Design review of a minibinder against ribosomal protein uL11z

An arginine in a target loop stands out at this site, with residues from three helices of the starting binder gathered around it. The target is the eukaryotic large ribosomal subunit protein uL11z, and the binder is an 86-residue helical minibinder.

Target sequence: MPPKLDPSQIVDVYVRVTGGEVGAASSLAPKIGPLGLAPKKIGEDIAKETAKEWKGLRVTVKLTVQNRQAKVTVVPSAAALVIKALKEPERDRKKVKNIKHNGNISFDDVTEIARIMRPRSIAKELSGTVREILGTCVSVGCTVDGKDPKDIQQEIQDGEVEIPEN

Starting binder sequence: GRRLSPEQELRLQEIYSIYYRNPEGAREEFARKYPGELSPEKRAAFDAFVRVERLYEFGDPEAAQRLLEEYRRSDNPLVRALARLF

Folding the sequences together gives this model.
């Protein structure tokens, strides 16, 4: 570990993982070795932190590094939140092209996901973030309150659906 | 592909950090913090990173994978290296 790094300084490191899986130490070592962290232990901490709610989902974790220790925080994606709200069973990772999620979620679920993603959104109002989450639903392949998410996006843009400002 | 050097890995983590703090203004913030580092090649790589990351955050993982396949064939070696991280 180079001596020029002040261990008391806080450094954030982001890695993309599959929830619950212990990643290979070789993929972590270049990212965290210079910070004085043990890749094997950090990989185990990541797997532990992502196992309960995020098992099998591709998520980003933030490692907040200070004093040669790291706190693991999950940074969810909108797709992961939508798939989780569909309440699908844990999936074995299969080599199947064009996997689509044919389920349905409520518009209340969409709005709640939009609130969770609000800090990551570039939209100025919650309605813009809701439209982003509906776009995620289009990509995932699910319906919202039994309707095509594109139709709901248009209704919001046209002012036919009222969204709280926050 | 080639493995990224430790220096390249740390640079990408800094880009991640800037992006996650301010997604809309990340390019401008990076340019202010590192004047002269946004060569056309590095600018293209930064934009490619943002585009793929936006697809993972709000879009469709299959669309992200298709874009990464294009990145693996890019004339820009930084874009090709980026594709190895996803």
């Amino acid at each position: 570990m180079p001596p020029k790094l002040d261990p008391s300084q806080i450094v954030d490191v982001y890695v993309r993982v599959t929830g619950g899986e212990v990643g290979a130490a070789s993929s972590l070592a270049p990212k965290i070795g210079p910070l004085g962290l043990a890749p094997k232990k950090i990989g185990e901490d990541i797997a532990k932190e992502t196992a309960k709610e995020w098992k099998g989902l591709r998520v980003t974790v933030k490692l907040t590094v200070q004093n040669r220790q790291a706190k693991v925080t999950v940074v969810p994606s909108a797709a992961a939140l939508v798939i989780k709200a569909l309440k699908e069973p844990e999936r074995d990772r299969k080599k199947v092209k064009n996997i689509k999620h044919n389920g349905n979620i409520s518009f209340d679920d969409v709005t709640e996901i939009a609130r969770i993603m609000r800090p990551r959104s570039i939209a100025k109002e919650l309605s813009g973030t809701v439209r982003e989450i509906l776009g995620t639903c289009v990509s995932v392949g699910c319906t919202v309150d039994g309707k095509d998410p594109k139709d709901i996006q248009q209704e919001i843009q046209d002012g036919e659906v009222e969204i709280p400002e926050n | 592909g080639r493995r990224l050097s430790p220096e390249q890995e740390l640079r990408l983590q800094e880009i991640y950090s800037i992006y996650y703090r301010n997604p809309e203004g990340a390019r401008e913030e990076f340019a202010r913090k590192y004047p002269g580092e946004l060569s056309p090649e590095k600018r293209a790589a930064f934009d490619a990173f943002v585009r793929v990351e936006r697809l993972y955050e709000f879009g469709d993982p299959e669309a992200a994978q298709r874009l990464l396949e294009e990145y693996r064939r890019s004339d820009n070696p930084l874009v090709r290296a980026l594709a190895r991280l996803f």

That arginine is Arg120. It meets binder Tyr20, Pro23 and Phe58, forms a salt bridge with binder Glu57, and takes a hydrogen bond at its backbone from binder Arg54. Elsewhere, target Arg16 pairs with binder Glu53, and the binder's first helix runs past target Val13, Tyr14, Pro30 and Lys31.

All structures and binding outcomes here come from computation, not experiment. In each round a script mutates the baseline, meaning the best design so far.

Round 1 brings L10P+R54Q, and predicted affinity for the target worsens. Binder Leu10, in the first helix, only grazes target Lys31 and Pro34, whereas binder Arg54, in the third, bonds to the target's Arg120 backbone and pairs with its Glu132. The mutant cannot be placed reliably, so its contacts are unknown. Proline may distort the helix, and glutamine lacks the charge for a salt bridge, but their effects cannot be separated.

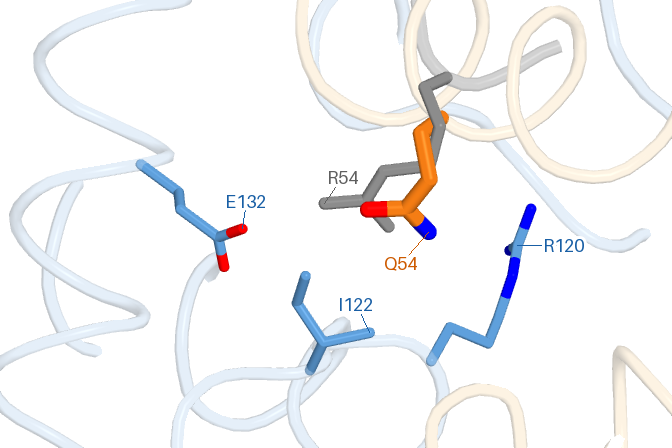
R54Q beside target Arg120, Ile122 and Glu132, with the old side chain in gray, the new one in orange and target residues in blue. Only one of the repeated predictions is pictured each time, with dashes for its possible hydrogen bonds; the text goes by what most predictions agree on, which may be fewer bonds.

In round 2, F86L is a predicted gain for binding. Phe86, at the binder's C-terminus, rests against target Arg16, while the leucine makes no lasting contact with the target. Farther off, binder Glu9 gains a salt bridge with target Lys31. The smaller side chain may let the binder settle more comfortably, though the local contacts do not explain the gain. Leu86 joins the baseline.

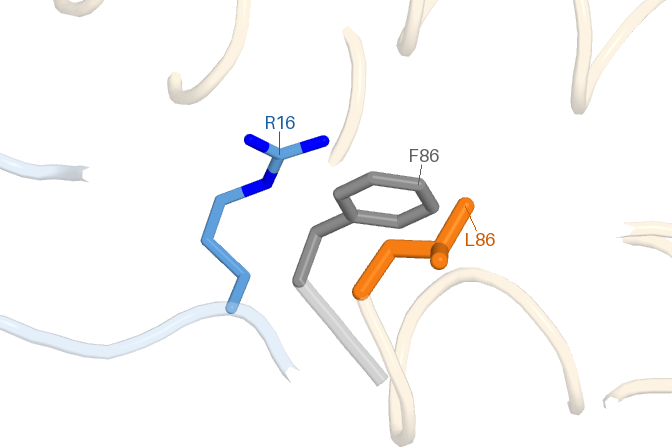
F86L beside target Arg16.

Predicted affinity after E9W, in round 3, is improved. The glutamate, on the binder's first helix, lies against target Lys31 and pairs with its charge. Tryptophan contacts target Val13, Lys31 and Leu35 and hydrogen-bonds to the backbone at Pro30 and Lys31. Covering this largely nonpolar patch seems to outweigh losing the salt bridge, along with binder Gln13's bond to target Tyr14 and binder Asp60's contact with target Ser139. Trp9 is carried forward.

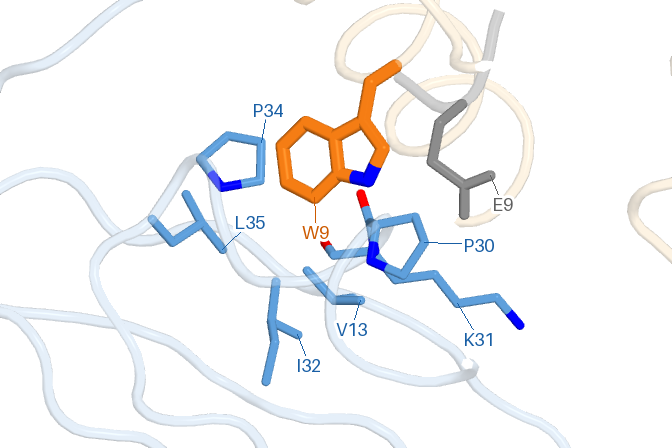
E9W among target Val13, Pro30, Lys31, Pro34 and Leu35.

Applied to the baseline in round 4, Q13F+F58Y is predicted to disfavor binding strongly. Binder Gln13 touches target Val13. Binder Phe58, on the third helix, nestles among target Ala78, Met117, Arg120, Ser121, Glu132 and Ile133, with its backbone bonded to Thr136. No dependable model of the mutant complex emerges. That pocket may lack room for a hydroxyl, but the new ring at binder position 13 could equally be responsible.

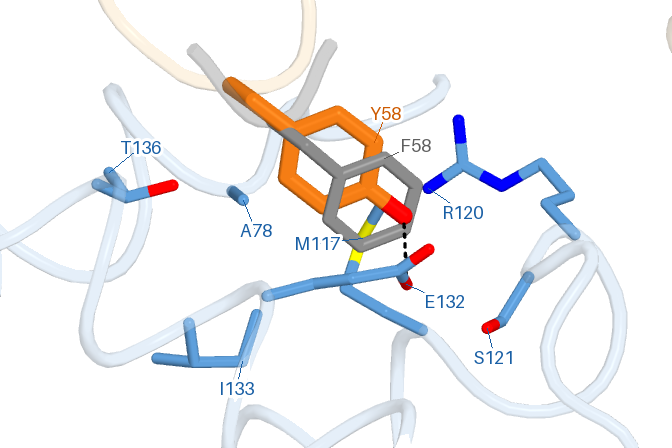
F58Y among target Ala78, Met117, Arg120, Ser121, Glu132, Ile133 and Thr136.

In round 5, the binder bearing L10M+L68R is predicted to engage the target far more tightly than the baseline does. Binder Leu10 touches target Pro3, but methionine keeps no stable contact, and neither residue at position 68, in the binder's fourth helix, has one.

The gains appear elsewhere. Binder Leu4 meets target Pro30, binder Gln13 bonds to the backbone of target Asp12, and binder Tyr16 bonds to target Lys31, while some contacts with target Val13, Val75 and Ile122 lapse. This suggests an indirect adjustment in how the first helix sits, for which neither mutation alone can be credited. Both enter the baseline.

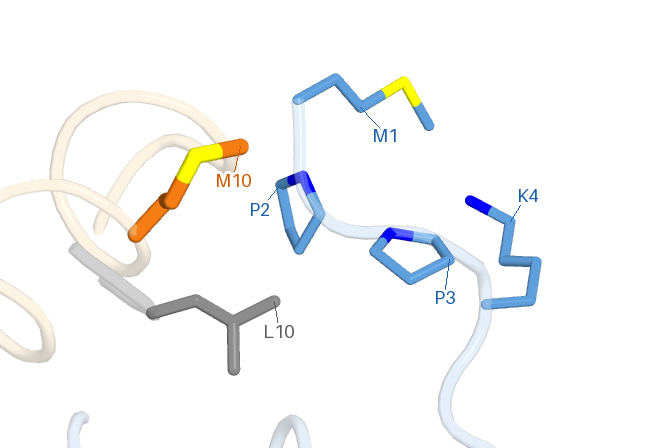
L10M beside target Met1, Pro2, Pro3 and Lys4.

Round 6 brings W9E, and predicted affinity worsens sharply. Binder Trp9 now lies against target Pro34 and Leu35 and bonds to the Lys31 backbone. Glutamate recovers its salt bridge with target Lys31 but leaves the nonpolar patch, and the contacts gained in round 5 disappear. As in round 3, this surface appears to prefer a broad ring to a complementary charge, so Trp9 stays.

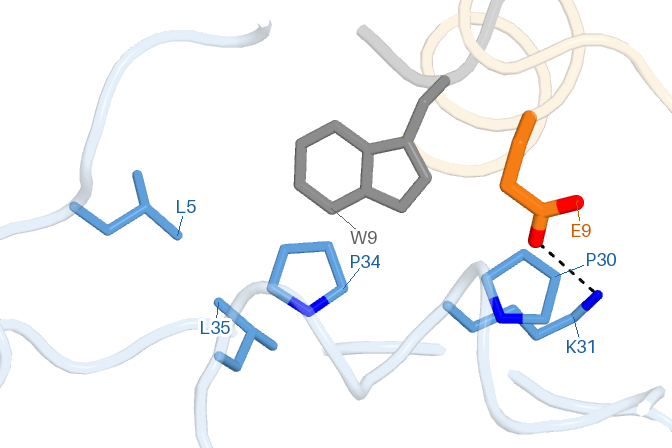
W9E among target Leu5, Pro30, Lys31, Pro34 and Leu35.

In round 7, E57Y is a large predicted loss for binding. Glu57, on the binder's third helix, has a backbone-to-backbone hydrogen bond with target Ala78 and a salt bridge with target Arg120. Tyrosine keeps the backbone bond, adds a hydrogen bond to target Thr60, and spreads over Val75, Pro76, Ser77, Met117 and Arg120. The wider contact apparently cannot replace a negative charge beside the arginine.

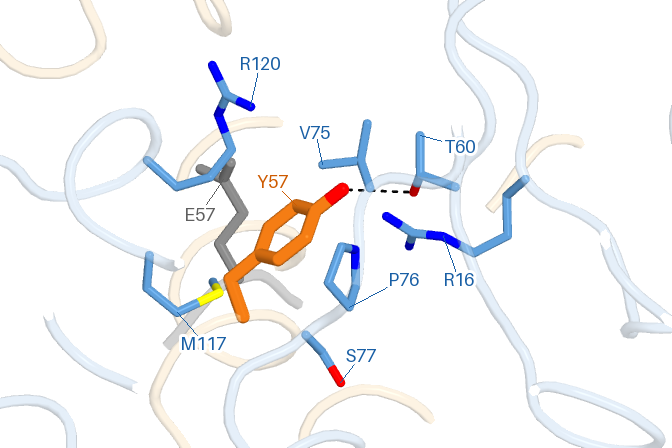
E57Y among target Thr60, Val75, Pro76, Ser77, Met117 and Arg120.

Predicted affinity after Y20L, in round 8, is greatly reduced. Tyr20, on the binder's first helix, lies against target Tyr14 and Arg120, and its backbone hydrogen-bonds to that arginine. Leucine touches both residues but loses the bond. A flat aromatic ring plausibly suits a neighboring tyrosine and guanidinium group better than a branched aliphatic side chain does.

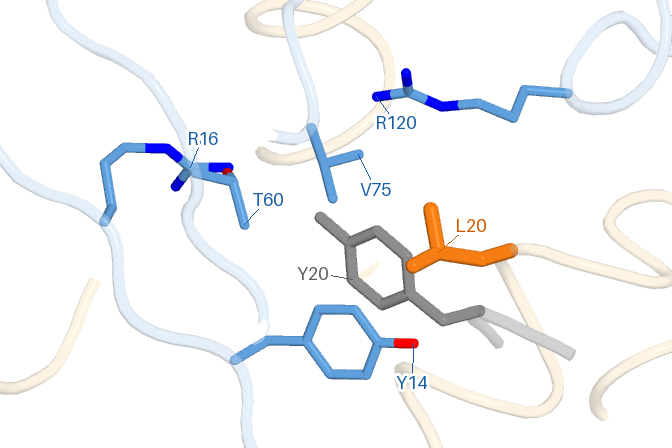
Y20L among target Tyr14, Arg16, Thr60, Val75 and Arg120.

Applied to the baseline in round 9, R54E strongly disfavors binding in the prediction. Binder Arg54 bonds to the target's Arg120 backbone, leans on its Ile122 and pairs with its Glu132. Glutamate holds none of these contacts, and the binder shifts on the target. The likely cause is that a carboxylate cannot donate the hydrogen bond and would repel target Glu132.

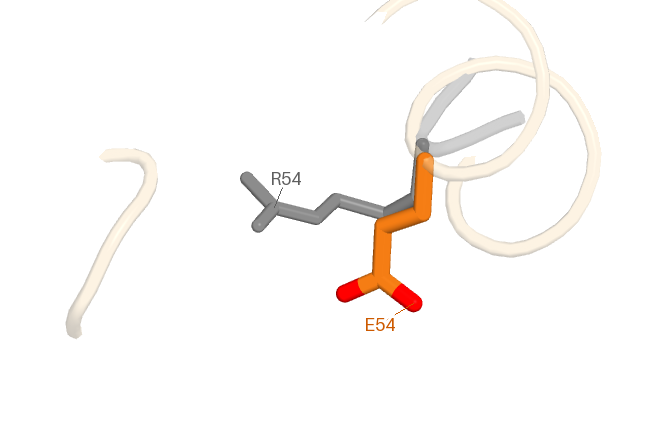
R54E, with the old binder laid onto the new pose and no target residue close enough to be drawn.

In round 10, the binder bearing Y20N+Y56F is expected to engage the target far less tightly than the baseline does. Binder Asn20 still touches target Tyr14 and makes a hydrogen bond to Arg120, but the tyrosine's ring contact and backbone bond with that arginine are gone. On the binder's third helix, Tyr56 contacts only target Arg16, whereas phenylalanine also reaches target Arg58, Val59 and Ser77. Losing the ring at position 20 would fit round 8, although neither mutation is isolated.

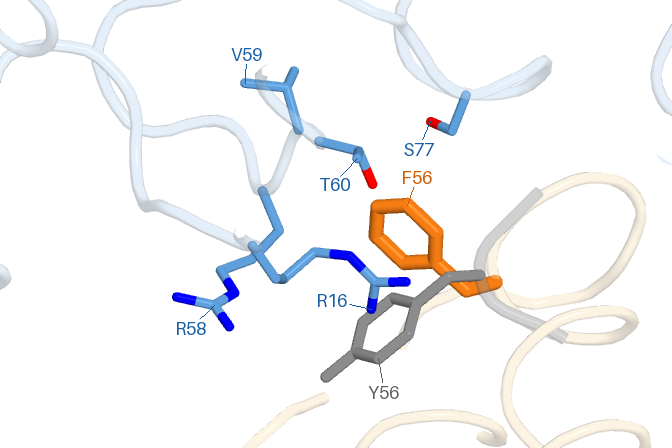
Y56F among target Arg16, Arg58, Val59, Thr60 and Ser77.

Round 11 brings Y19E, and computed affinity worsens greatly. Tyr19, on the binder's first helix, only brushes target Arg120, and glutamate forms a salt bridge with it. That apparent benefit does not explain the result. The first helix does lose its hydrogen bonds to target Asp12 and Lys31, so the new pairing may come at the expense of the overall fit.

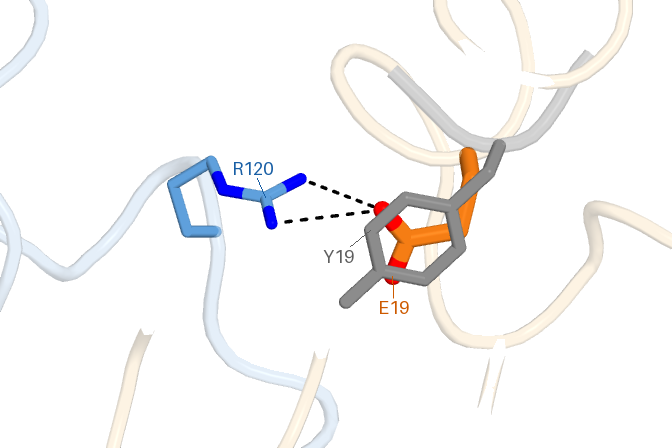
Y19E beside target Arg120.

In round 12, L86Y is a large loss for modelled binding. The binder's terminal leucine has only glancing contact with target Arg16, and tyrosine merely skims target Arg16 and Lys31. Such faint contacts explain little, though the round 5 gains again lapse. Together with round 2, the result suggests that leucine suits this position better than an aromatic residue.

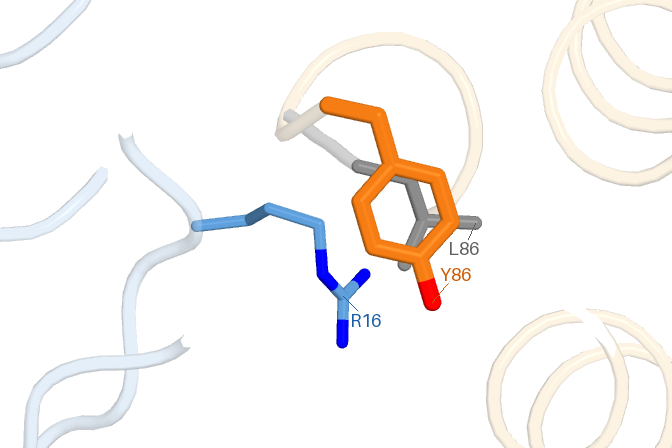
L86Y beside target Arg16.

Predicted affinity after Y20H, in round 13, is much reduced. Like binder Tyr20, histidine contacts target Tyr14 and Arg120, but its hydrogen bond to the arginine no longer involves the binder backbone. Aromatic character alone seems insufficient, perhaps because the smaller, more polar ring fills this space less well.

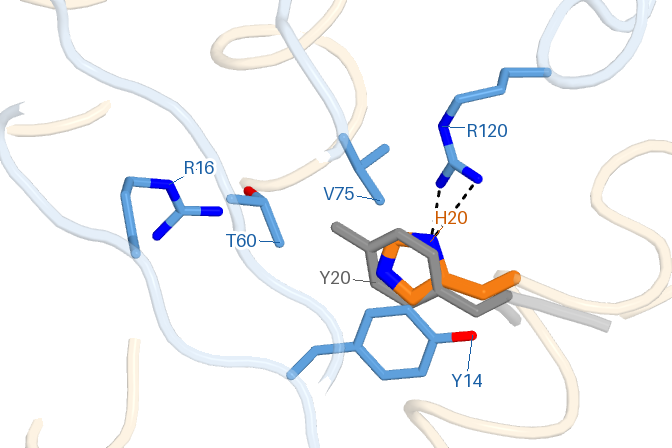
Y20H among target Tyr14, Arg16, Thr60, Val75 and Arg120.

Applied to the baseline in round 14, E57H+L85D is predicted to disfavor binding heavily. Binder His57 retains the backbone bond to target Ala78 and touches Met117 and Arg120, but loses the glutamate's salt bridge. Leu85, on the binder's fifth helix, lies against target Pro30 and Lys31 and bonds to the lysine through its own backbone. Aspartate trades all of that for a salt bridge with the lysine. Either change could hurt, since the first echoes round 7 and the second resembles round 6.

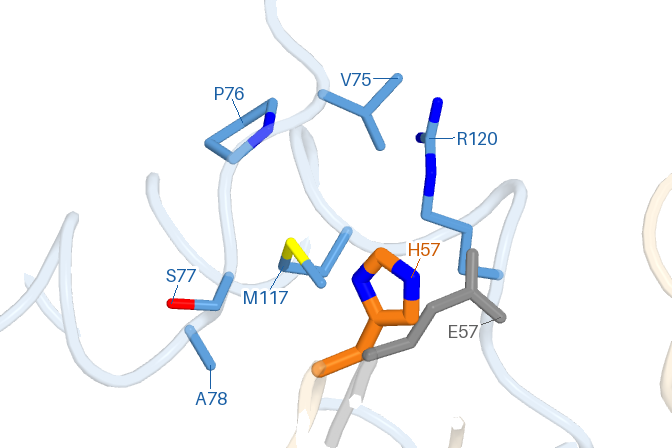
E57H among target Val75, Pro76, Ser77, Ala78, Met117 and Arg120.

In round 15, the binder bearing Y20Q+Y56F is modelled as engaging the target far less tightly than the baseline does. Binder Gln20 keeps contact with target Tyr14 but lets go of Arg120 altogether. Binder Phe56 again extends beyond target Arg16 to Arg58, Val59 and Ses77's stretch of the target. As in round 10, this does not offset the replacement of binder Tyr20, and the effect of Y56F alone is unknown.

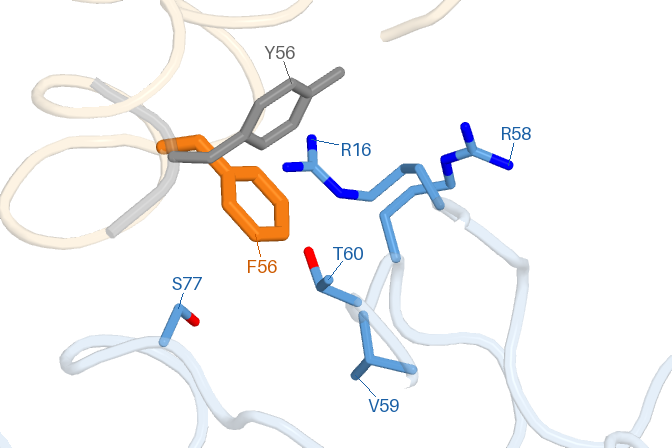
Y56F beside target Arg16, Arg58, Val59, Thr60 and Ser77.

Round 16 brings Y20W+L86E, and predicted affinity worsens markedly. Binder Trp20 preserves the tyrosine's contacts, including the backbone bond, and adds target Thr60 and Val75. Binder Glu86, like the leucine, only grazes target Arg16, and it also brushes Lys31. These contacts do not account for the loss. Either the larger ring or the terminal charge might unsettle the first helix, which loses its bonds to target Asp12 and Lys31.

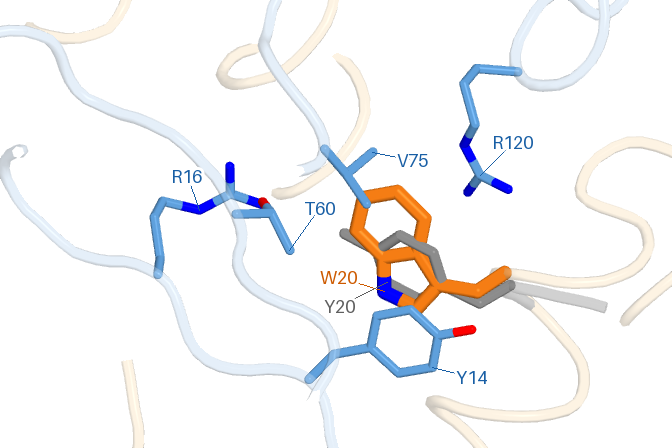
Y20W among target Tyr14, Arg16, Thr60, Val75 and Arg120.

In round 17, E53M is a large predicted loss for binding. Glu53, on the binder's third helix, forms a salt bridge with target Arg16. Methionine still touches the arginine but cannot balance its charge, which probably contributes to the loss. Binder Trp9 also gives up its contact with target Pro34 and its bond to the Lys31 backbone.

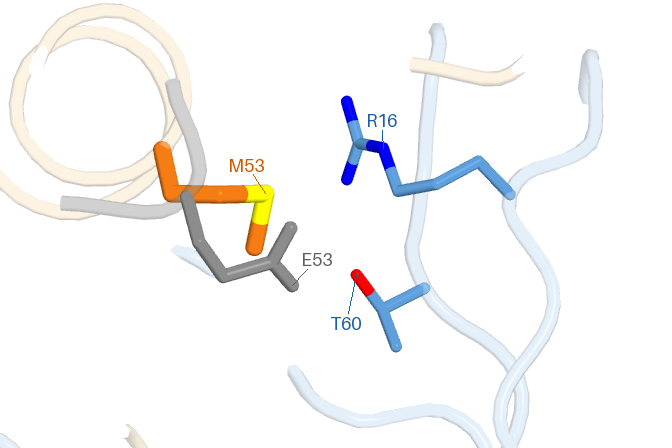
E53M beside target Arg16 and Thr60.

Computed affinity after E57W, in round 18, is greatly reduced. Binder Trp57 keeps the backbone bond to target Ala78 and covers Thr60, Val75, Pro76, Ser77, Met117 and Arg120, but forfeits the salt bridge. Tyrosine and histidine lose the same pairing, which supports the inference that charge matters more than contact area here.

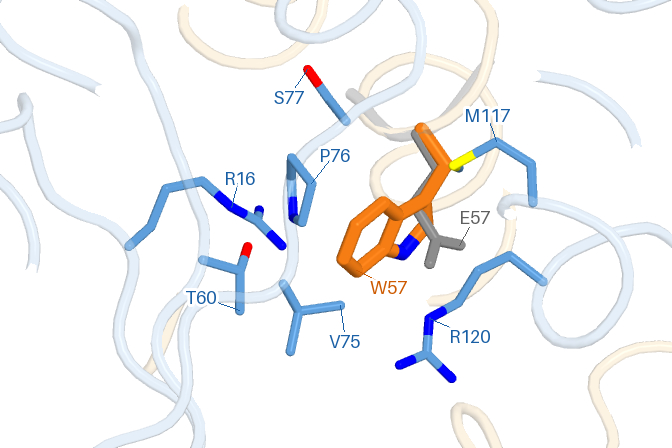
E57W among target Thr60, Val75, Pro76, Ser77, Met117 and Arg120.

The best design overall is the one from round 5, carrying E9W+L10M+L68R+F86L. It is predicted to bind far better than the starting design, and its interface is modelled with confidence.

Final binder sequence: GRRLSPEQWMRLQEIYSIYYRNPEGAREEFARKYPGELSPEKRAAFDAFVRVERLYEFGDPEAAQRLREEYRRSDNPLVRALARLL

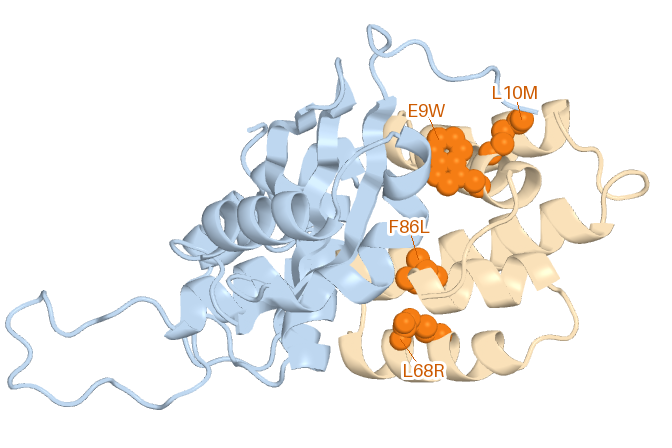
The whole final complex, with the target in pale blue, the binder in pale orange and the side chains that differ from the start as orange spheres.

The predictions favor a binder whose third helix matches the target's charges, with Glu53 facing target Arg16, Glu57 facing target Arg120, and Arg54 linking target Glu132 to the Arg120 backbone. Beside them, binder Phe58 fills the pocket around target Met117 and Ile133, though it is never varied alone. On the first helix, they favor tryptophan at position 9, against target Pro34 and Leu35, and tyrosine at position 20, against target Tyr14 and Arg120. Leucine is preferred at binder position 86, and binder Leu85 supplies nonpolar contact with target Pro30 and Lys31. Binder Met10 and Arg68 are best kept as a pair, since their predicted benefit appears indirect and is never separated.

On the binder, the predictions argue against removing the charge at 53 or 57, reversing it at 54, shrinking the side chain at 20, placing glutamate at 9 or 19, or ending the chain with an aromatic residue. Neither a new salt bridge nor a wider contact surface ensures better predicted binding here, so each should be weighed against the interactions it displaces.